# Editing an antibody Fv against a FeoA-like protein

Our target was a bacterial ferrous iron transporter FeoA-like domain-containing protein.

Target sequence: MNCATFNNLMTSSVSLKEEYLIVPKNLSQAEINKEYMIKDVIADDKDIVDFLFTLGCFKGETITIISILAENFVITLKDARYSIDSELAAAVLL

Starting Fv, numbered sequentially along each chain: VH: QITLKESGPTLVKPTQTLTLTCTFSGFSRSTSRRSVSWIRQPPGKALEWLASIYWNDKIYYNPSLKSRLTVTKDTSKNQVVLTMTNMDPVDTATYYCARNLFFARQYWGQGTLVTVSS VL: DIQMTQSPSSLSTSVGDRVTITCRASQDVEIVLAWYQQKPGKAPKLLIYDATRLQSGVASRFSGSGSGTDFTFTISSLQPEDVATYFCQQSLGYPWTFGQGTKLEIK

Predicted complex (target, then binder):
């Protein structure tokens, strides 16, 4: 086994996982009509976190964007629809 | 304890520029970030949205009025300022500022009637 | 512009009656529709947001339903203090637009 073959295997394995798991950093960068799992909810303003928790944005929940227009992200979460802005969407880590 | 108040002239002549200031008080800096909007209501008519400024300083204007409108923000004074050029009698209305917060909390000023006439 | 058309334009009914007001959007506004109450000389008061969600501190006799283009606002049992004009408003598309209002009176 040479260094090039080993390095290609390791790079290929890592690249496949990252490419296969094409997940944006947060919901504000996500694609519409694609289901994502919430990894965490983090923001500098505690009111953002508290508000998102009242919608049910908890770690492990699935979330989908239905439409984006200007500052309005229409999302579905737990079979309910909500309208949130880009600041709120950016706090939802995927 | 939380208030919004519109201030500015109540009588403006045609072609003049209207400047209105929305002043906020009682808001915590850490809790009040979604948006501020300007809305007007001509006597006996429907509300008309003019402009909104968001927490990230993005500004959206009513396309039909965009060439006449400017919104600015002064965070140190807790103020949002609306400027509307080339006033006409059809612009006679009560002008409101409104603030949208988290938890669907919404606050409106009392409104100020601006009359445009010779 | 997304036109918001309300029906009826005015309504006169009795205390205790069920009131229904409709709002039709000329384009799909998803759920981004609000209902307001406005009394003479006062600023509008938000009652319903996101089509169906009751604002904090608003009486439970008020409700909203619908999505897309067809929306309904209901007062389950009219009270004397509900005499006002009611507006729908969409904020999904440019410009944000309001219905023309429904004036509600008691017989």
């Amino acid at each position: 086994m040479n260094c090039a073959t080993f390095n290609n295997l390791m790079t290929s394995s890592v690249s496949l996982k990252e490419e296969y798991l094409i997940v944006p950093k947060n919901l504000s960068q996500a694609e519409i009509n694609k289901e994502y799992m919430i990894k965490d909810v983090i923001a500098d303003d505690k009111d953002i976190v508290d508000f998102l928790f009242t919608l049910g944005c908890f770690k492990g929940e699935t979330i989908t964007i239905i439409s984006i227009l200007a500052e309005n992200f229409v999302i579905t979460l737990k079979d309910a629809r909500y309208s949130i802005d880009s600041e709120l969407a950016a706090a939802v880590l995927l | 304890q939380i208030t919004l108040k519109e201030s500015g002239p109540t009588l403006v002549k045609p072609t003049q520029t209207l400047t209105l200031t929305c002043t906020f008080s009682g808001f915590s800096r850490s809790t009040s970030r979604r948006s501020v909007s300007w809305i007007r209501q001509p006597p006996g008519k429907a509300l008309e949205w003019l402009a909104s400024i968001y927490w990230n300083d993005k500004i959206y204007y009513n396309p039909s009025l965009k060439s006449r409108l400017t919104v600015t923000k002064d965070t140190s004074k807790n103020q949002v300022v609306l400027t509307m050029t080339n006033m006409d009698p059809v612009d006679t209305a009560t002008y409101y500022c409104a603030r949208n917060l988290f938890f669907a909390r919404q606050y409106w000023g009392q409104g100020t009637l601006v009359t445009v006439s010779s | 512009d997304i036109q918001m058309t309300q029906s009826p334009s005015s309504l006169s009914t009795s205390v205790g009656d069920r009131v229904t007001i409709t709002c039709r959007a000329s384009q799909d506004v998803e759920i981004v529709l609000a209902w307001y109450q406005q009394k003479p000389g006062k600023a509008p008061k938000l009652l319903i947001y996101d089509a169906t969600r009751l604002q904090s501190g608003v009486a439970s006799r008020f409700s909203g339903s619908g999505s897309g283009t067809d929306f309904t606002f209901t007062i389950s049992s009219l009270q004397p203090e509900d005499v006002a004009t009611y507006f729908c408003q969409q904020s999904l598309g440019y410009p944000w637009t309001f219905g023309q209002g429904t004036k509600l009176e008691i017989k």

All structures and binding changes here were predicted by computation, and none was confirmed by measurement.

## 1. Heavy R34K/W55Q and light L92F

Predicted binding strength for this variant seemed about level with the starting design, which remained our reference. Heavy K34 touched target D85 without arginine's salt bridge, and heavy Q55 kept little of tryptophan's contact with target E87. Light F92 settled against target S67 and V74, where leucine had only skimmed the surface, so gains and losses may have cancelled.

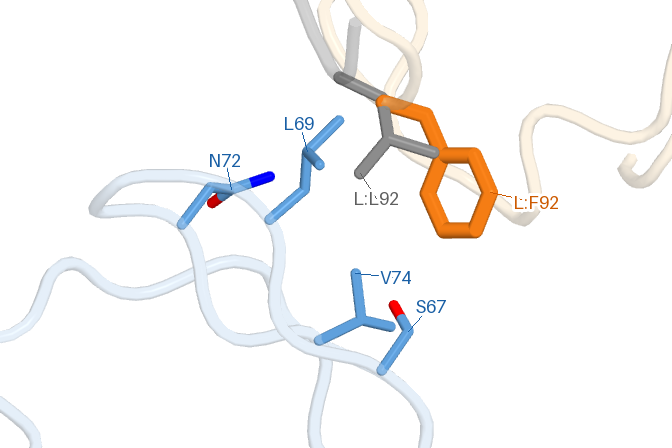
Light L92F beside target S67, L69, N72 and V74, with the old side chain gray, the new one orange and the target blue. Here and below, any dashes link polar atoms that lie close in one sampled model; the text counts only contacts that most of the models share.

## 2. Heavy T31P/Y60L/R105S

When these replacements entered the reference, predicted binding declined sharply. Heavy Y60 had rested on target A70 and hydrogen-bonded to E71, while heavy T31 and R105 had grazed target D45 and D47. Leucine could not supply that hydrogen bond, but with no reliable model of the complex, the cause stayed uncertain.

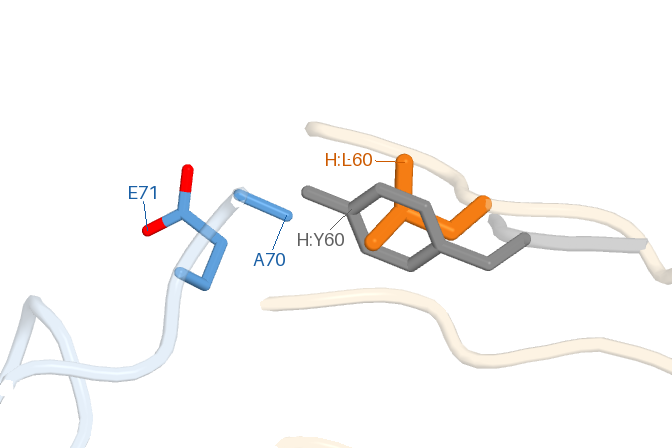
Heavy Y60L with target A70 and E71.

## 3. Light L92Y

Edited by light L92Y alone, the binder was predicted to bind more strongly, and it became the reference. Leucine had made only glancing contacts, whereas tyrosine lay against target S67, L69 and V74 and hydrogen-bonded to S67. A ring with a polar tip plausibly suited this partly greasy, partly polar strand surface. Elsewhere, heavy R33 gained a salt bridge to target D44.

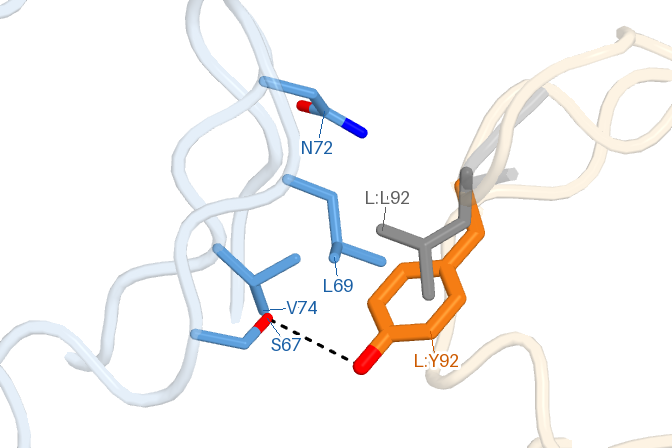
Light L92Y with target S67, L69, N72 and V74.

## 4. Heavy R29L/R33H and light S91K

Computed binding strength seemed higher for this variant, so all three replacements were carried forward. Heavy 33 traded salt bridges with target D44 and E87 for a seat on helical S86, E87 and A90, hydrogen-bonding to S86. Heavy 29 made no lasting contact either way, and light 91 lost its backbone hydrogen bond to target N72.

The binder also shifted, bringing light Y49 onto target F51 while heavy W55, K58 and F102 lost contacts. Histidine's fit may have helped, but it was not tested alone.

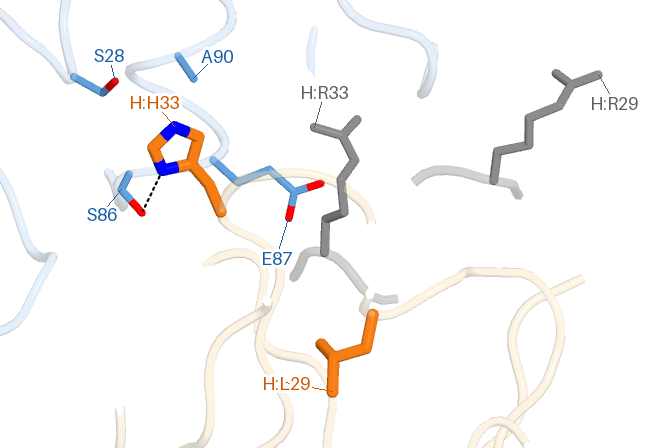
Heavy R29L/R33H with target S28, S86, E87 and A90, the old binder superimposed on the new pose.

## 5. Light E30I

When light E30I was introduced, modelled binding held roughly steady, and the reference stayed. Glutamate's salt bridge to target R81 gave way to isoleucine packing against that residue. A salt bridge regained between heavy K58 and target E71 may have helped compensate.

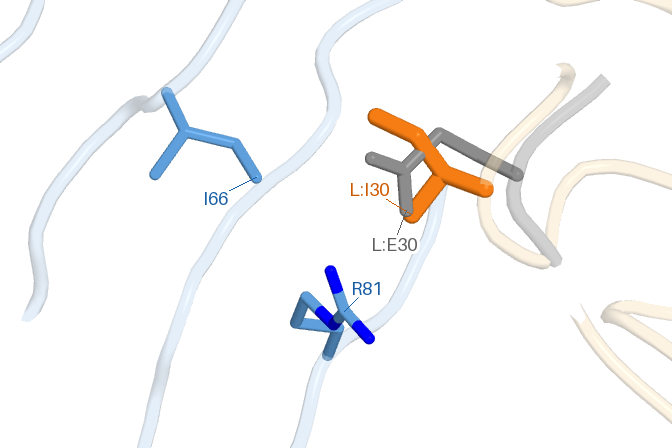
Light E30I with target I66 and R81.

## 6. Light Y92H

With light Y92H, the binder was expected to bind about as strongly, and tyrosine was kept. In the reference, tyrosine now leaned just on target V74, and histidine only brushed S67, L69 and V74. Perhaps little was lost, or the returning salt bridge from heavy K58 to target E71 made up for it.

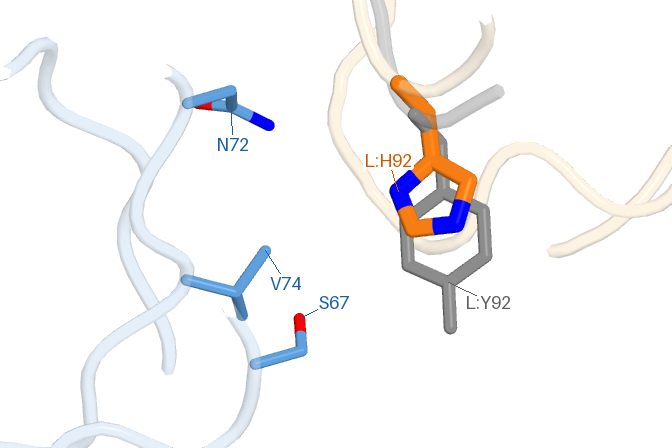
Light Y92H with target S67, N72 and V74.

## 7. Heavy R99H and light I31E/G93Y

Predicted binding strength here seemed far lower than for the reference. Heavy R99 had paired with target E87, light I31 had covered target R81 and Y82, and light G93 had grazed target L69. Removing positive charge and adding negative charge could have been costly at an acid-rich site, but no dependable structure emerged to check this.

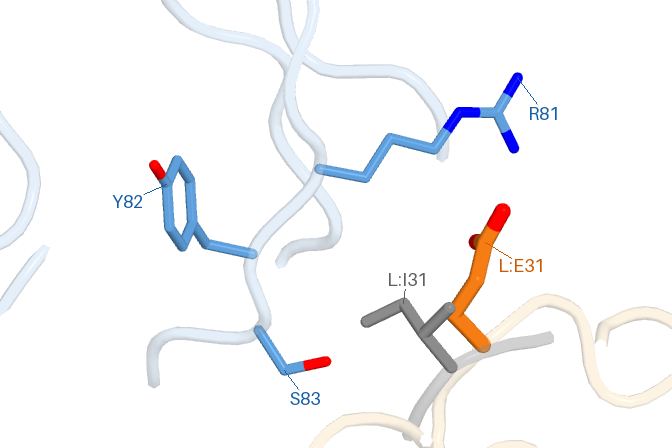
Light I31E with target R81, Y82 and S83.

## 8. Heavy F102G

When heavy F102G went in, predicted binding improved, giving a new reference. Phenylalanine had scarcely met target D85, whereas glycine hydrogen-bonded to it through the backbone, and neighbouring heavy L101 gained contact with target L88. Shedding a bulky, underused ring probably let the heavy CDR3 loop settle against the target.

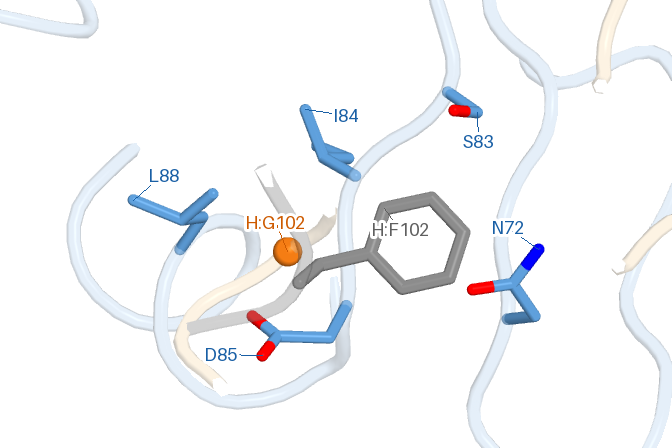
Heavy F102G with target N72, S83, I84, D85 and L88.

## 9. Light V32I/Y49N/R53T

Edited this way, the binder was predicted to bind much less strongly. Light I32 added target V74 to its contact with S83, but the shorter light N49 and T53 let go of target F51 and Y82, respectively. Heavy L101 also left target I48, E87 and L88. Uncovering so much nonpolar surface likely outweighed the gain.

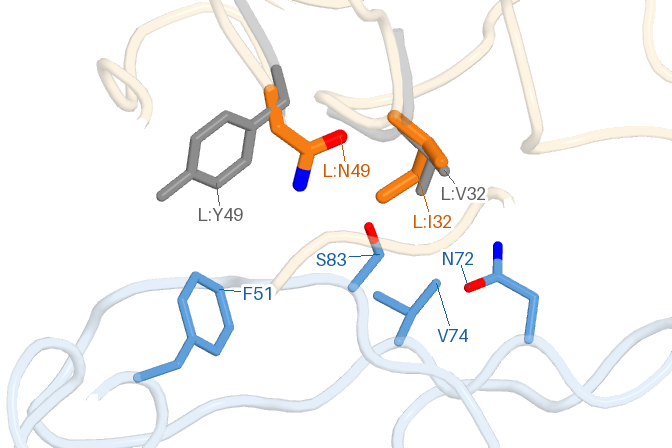
Light V32I/Y49N with target F51, N72, V74 and S83.

## 10. Heavy A104P and light R53H/K91S

Modelled binding strength for this variant seemed far below that of the reference. The local contacts did not explain it: heavy P104 kept target F51, light S91 kept target N72, and light H53 kept target Y82 while adding a hydrogen bond to the R81 backbone. The whole binder moved, however, drawing heavy Y60 off target A70 and heavy L101 off target I48 and E87.

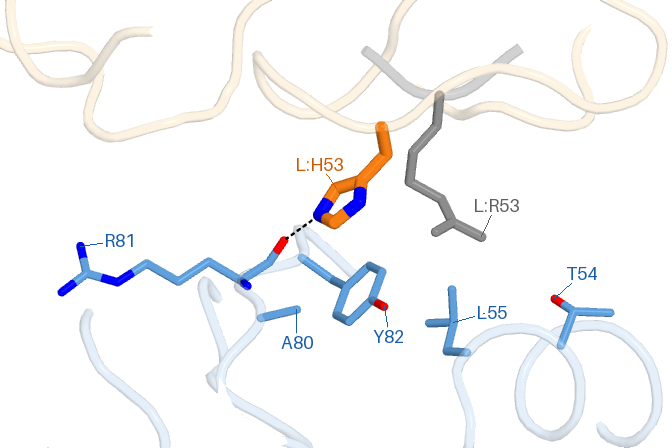
Light R53H with target T54, L55, A80, R81 and Y82.

## 11. Heavy N100R/G102L and light Y92I

When these replacements were introduced, computed binding declined. Heavy R100 formed new salt bridges with target D45 and E87, but heavy L102 lost the backbone hydrogen bond to target D85. Heavy L101 came away from the target helices, and light I92 loosened from target V74. Extra charge pairs apparently could not repay a poorer fit.

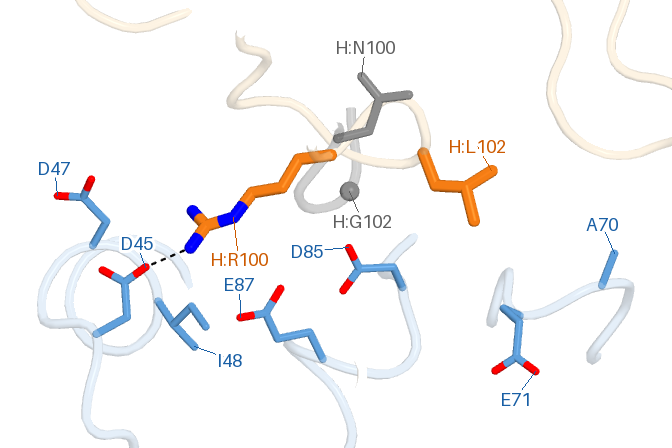
Heavy N100R/G102L with target D45, D47, I48, D85 and E87 among the residues drawn.

## 12. Heavy N100I/F103P and light E30I

With these replacements, the binder was expected to bind more strongly, and it became the reference. Heavy P103 nestled against target F51 and S83, where phenylalanine had merely brushed S83, while heavy 100 stayed marginal. Light I30 exchanged a salt bridge for added packing against target V74, and light Y92 regained target S67 and L69, although heavy H33 lost its hydrogen bond. Closer nonpolar packing may explain the joint gain.

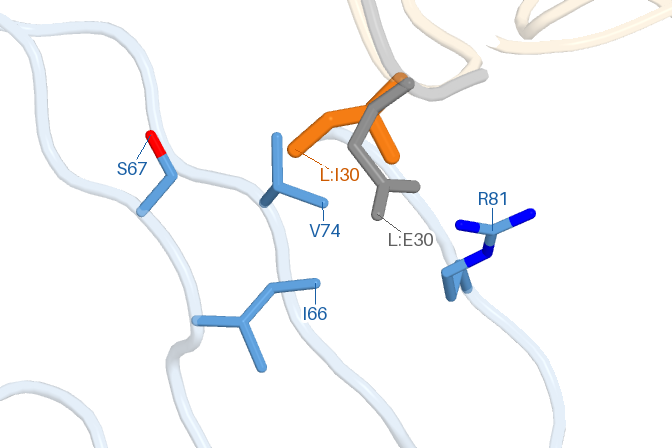
Light E30I with target I66, S67, V74 and R81.

## 13. Heavy Y60F/I100M and light Y49F

Predicted binding strength for this combination seemed far lower than for the reference. Without its hydroxyl, heavy F60 lost the hydrogen bond to target E71 and most of its packing. Light F49 still met target F51, and heavy M100 gave up only a faint contact. That made heavy Y60F the likeliest cause, though it was not isolated.

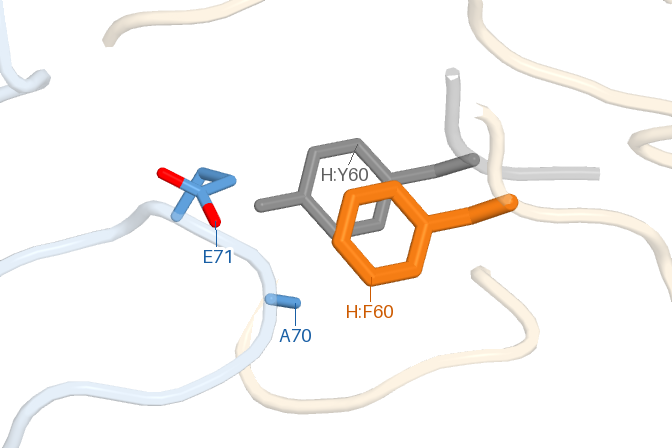
Heavy Y60F with target A70 and E71.

## 14. Heavy Y60F/R105I and light V32Q

When this set entered the reference, modelled binding fell steeply. Heavy F60 again lost its hold on target A70 and E71, and heavy I105 gave up arginine's salt bridge to target D45 and contact with D47. Light Q32 gained a hydrogen bond to target S83 and contact with V74, seemingly too little to replace those links to acidic residues.

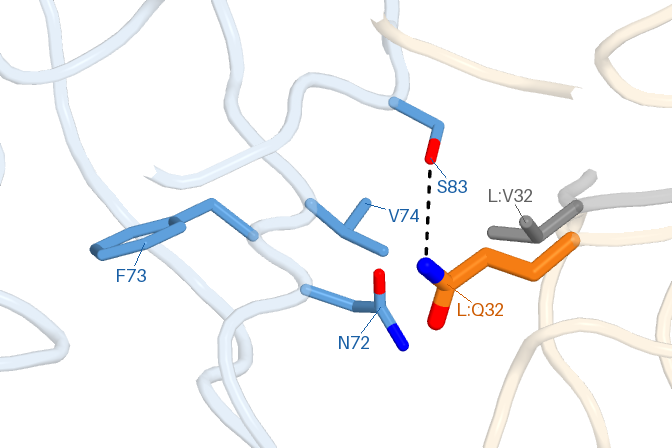
Light V32Q with target N72, F73, V74 and S83.

## 15. Heavy H33G/G102F/A104P

So edited, the binder was predicted to bind far less strongly. Heavy G33 had no side chain to lay along target S86, E87 and A90. Heavy F102 reached target I48 but lost the backbone bond to D85, and heavy L101 lost its packing, while heavy P104 stayed on target F51. Bulk had probably been removed where it helped and added where it crowded the loop.

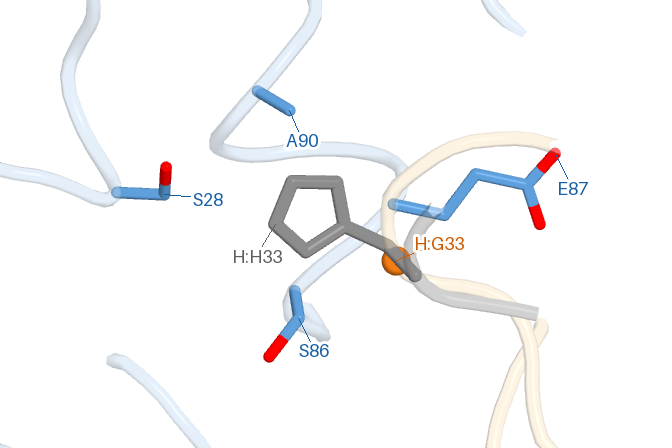
Heavy H33G with target S28, S86, E87 and A90.

## 16. Heavy P103S

Computed binding strength for heavy P103S seemed lower than for the reference. Serine hydrogen-bonded to the backbone of target S83 but surrendered proline's packing against F51 and S83, and light D50 lost a hydrogen bond to that same target serine. Proline's compact, rigid ring apparently suited this spot better.

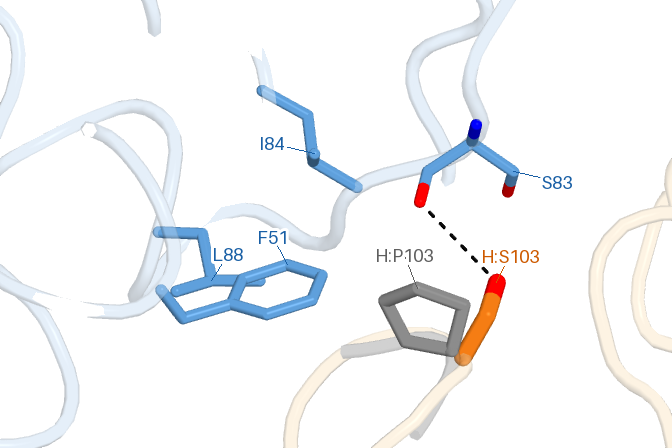
Heavy P103S with target F51, S83, I84 and L88.

## What this target wanted

The best design was variant 12, with a confidently modelled interface and far stronger predicted binding than the start. It carried heavy R29L/R33H/N100I/F102G/F103P and light E30I/S91K/L92Y.

Final sequence: VH: QITLKESGPTLVKPTQTLTLTCTFSGFSLSTSHRSVSWIRQPPGKALEWLASIYWNDKIYYNPSLKSRLTVTKDTSKNQVVLTMTNMDPVDTATYYCARILGPARQYWGQGTLVTVSS VL: DIQMTQSPSSLSTSVGDRVTITCRASQDVIIVLAWYQQKPGKAPKLLIYDATRLQSGVASRFSGSGSGTDFTFTISSLQPEDVATYFCQQKYGYPWTFGQGTKLEIK

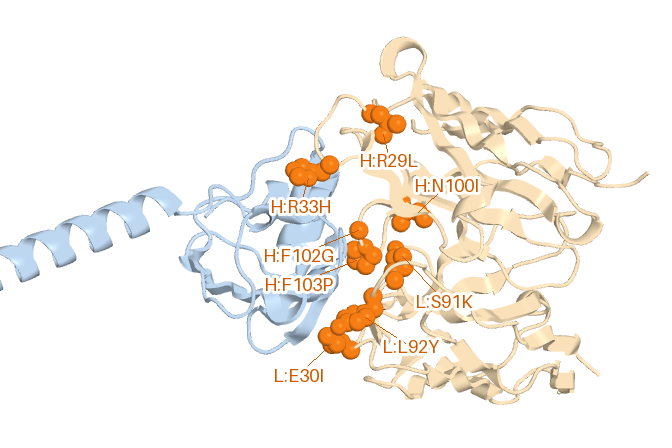
The final complex, with the target pale blue, the binder pale orange and side chains that differ from the start as orange spheres.

The predictions favored a compact heavy CDR3: glycine at heavy 102 for a backbone bond to target D85, proline at heavy 103 against target F51 and S83, and heavy L101 seated on target I48 and L88. Around it, they favored partners for the target's acids, with heavy R34 and R99 at target E87, heavy R105 at target D45 and the hydroxyl of heavy Y60 at target E71. Heavy H33 lay along the helix bearing target S86.

On the light chain, tyrosine beat leucine at 92, though histidine did about as well, and 30 accepted glutamate or isoleucine. Light I31, Y49 and R53 covered the target's aromatic F51 and Y82.

The predictions argued against bulk at heavy 102 and serine at heavy 103. On the evidence of combined replacements only, they also argued against losing the heavy Y60 hydroxyl, shortening light Y49 and R53, or adding polar bonds at the expense of heavy L101's packing.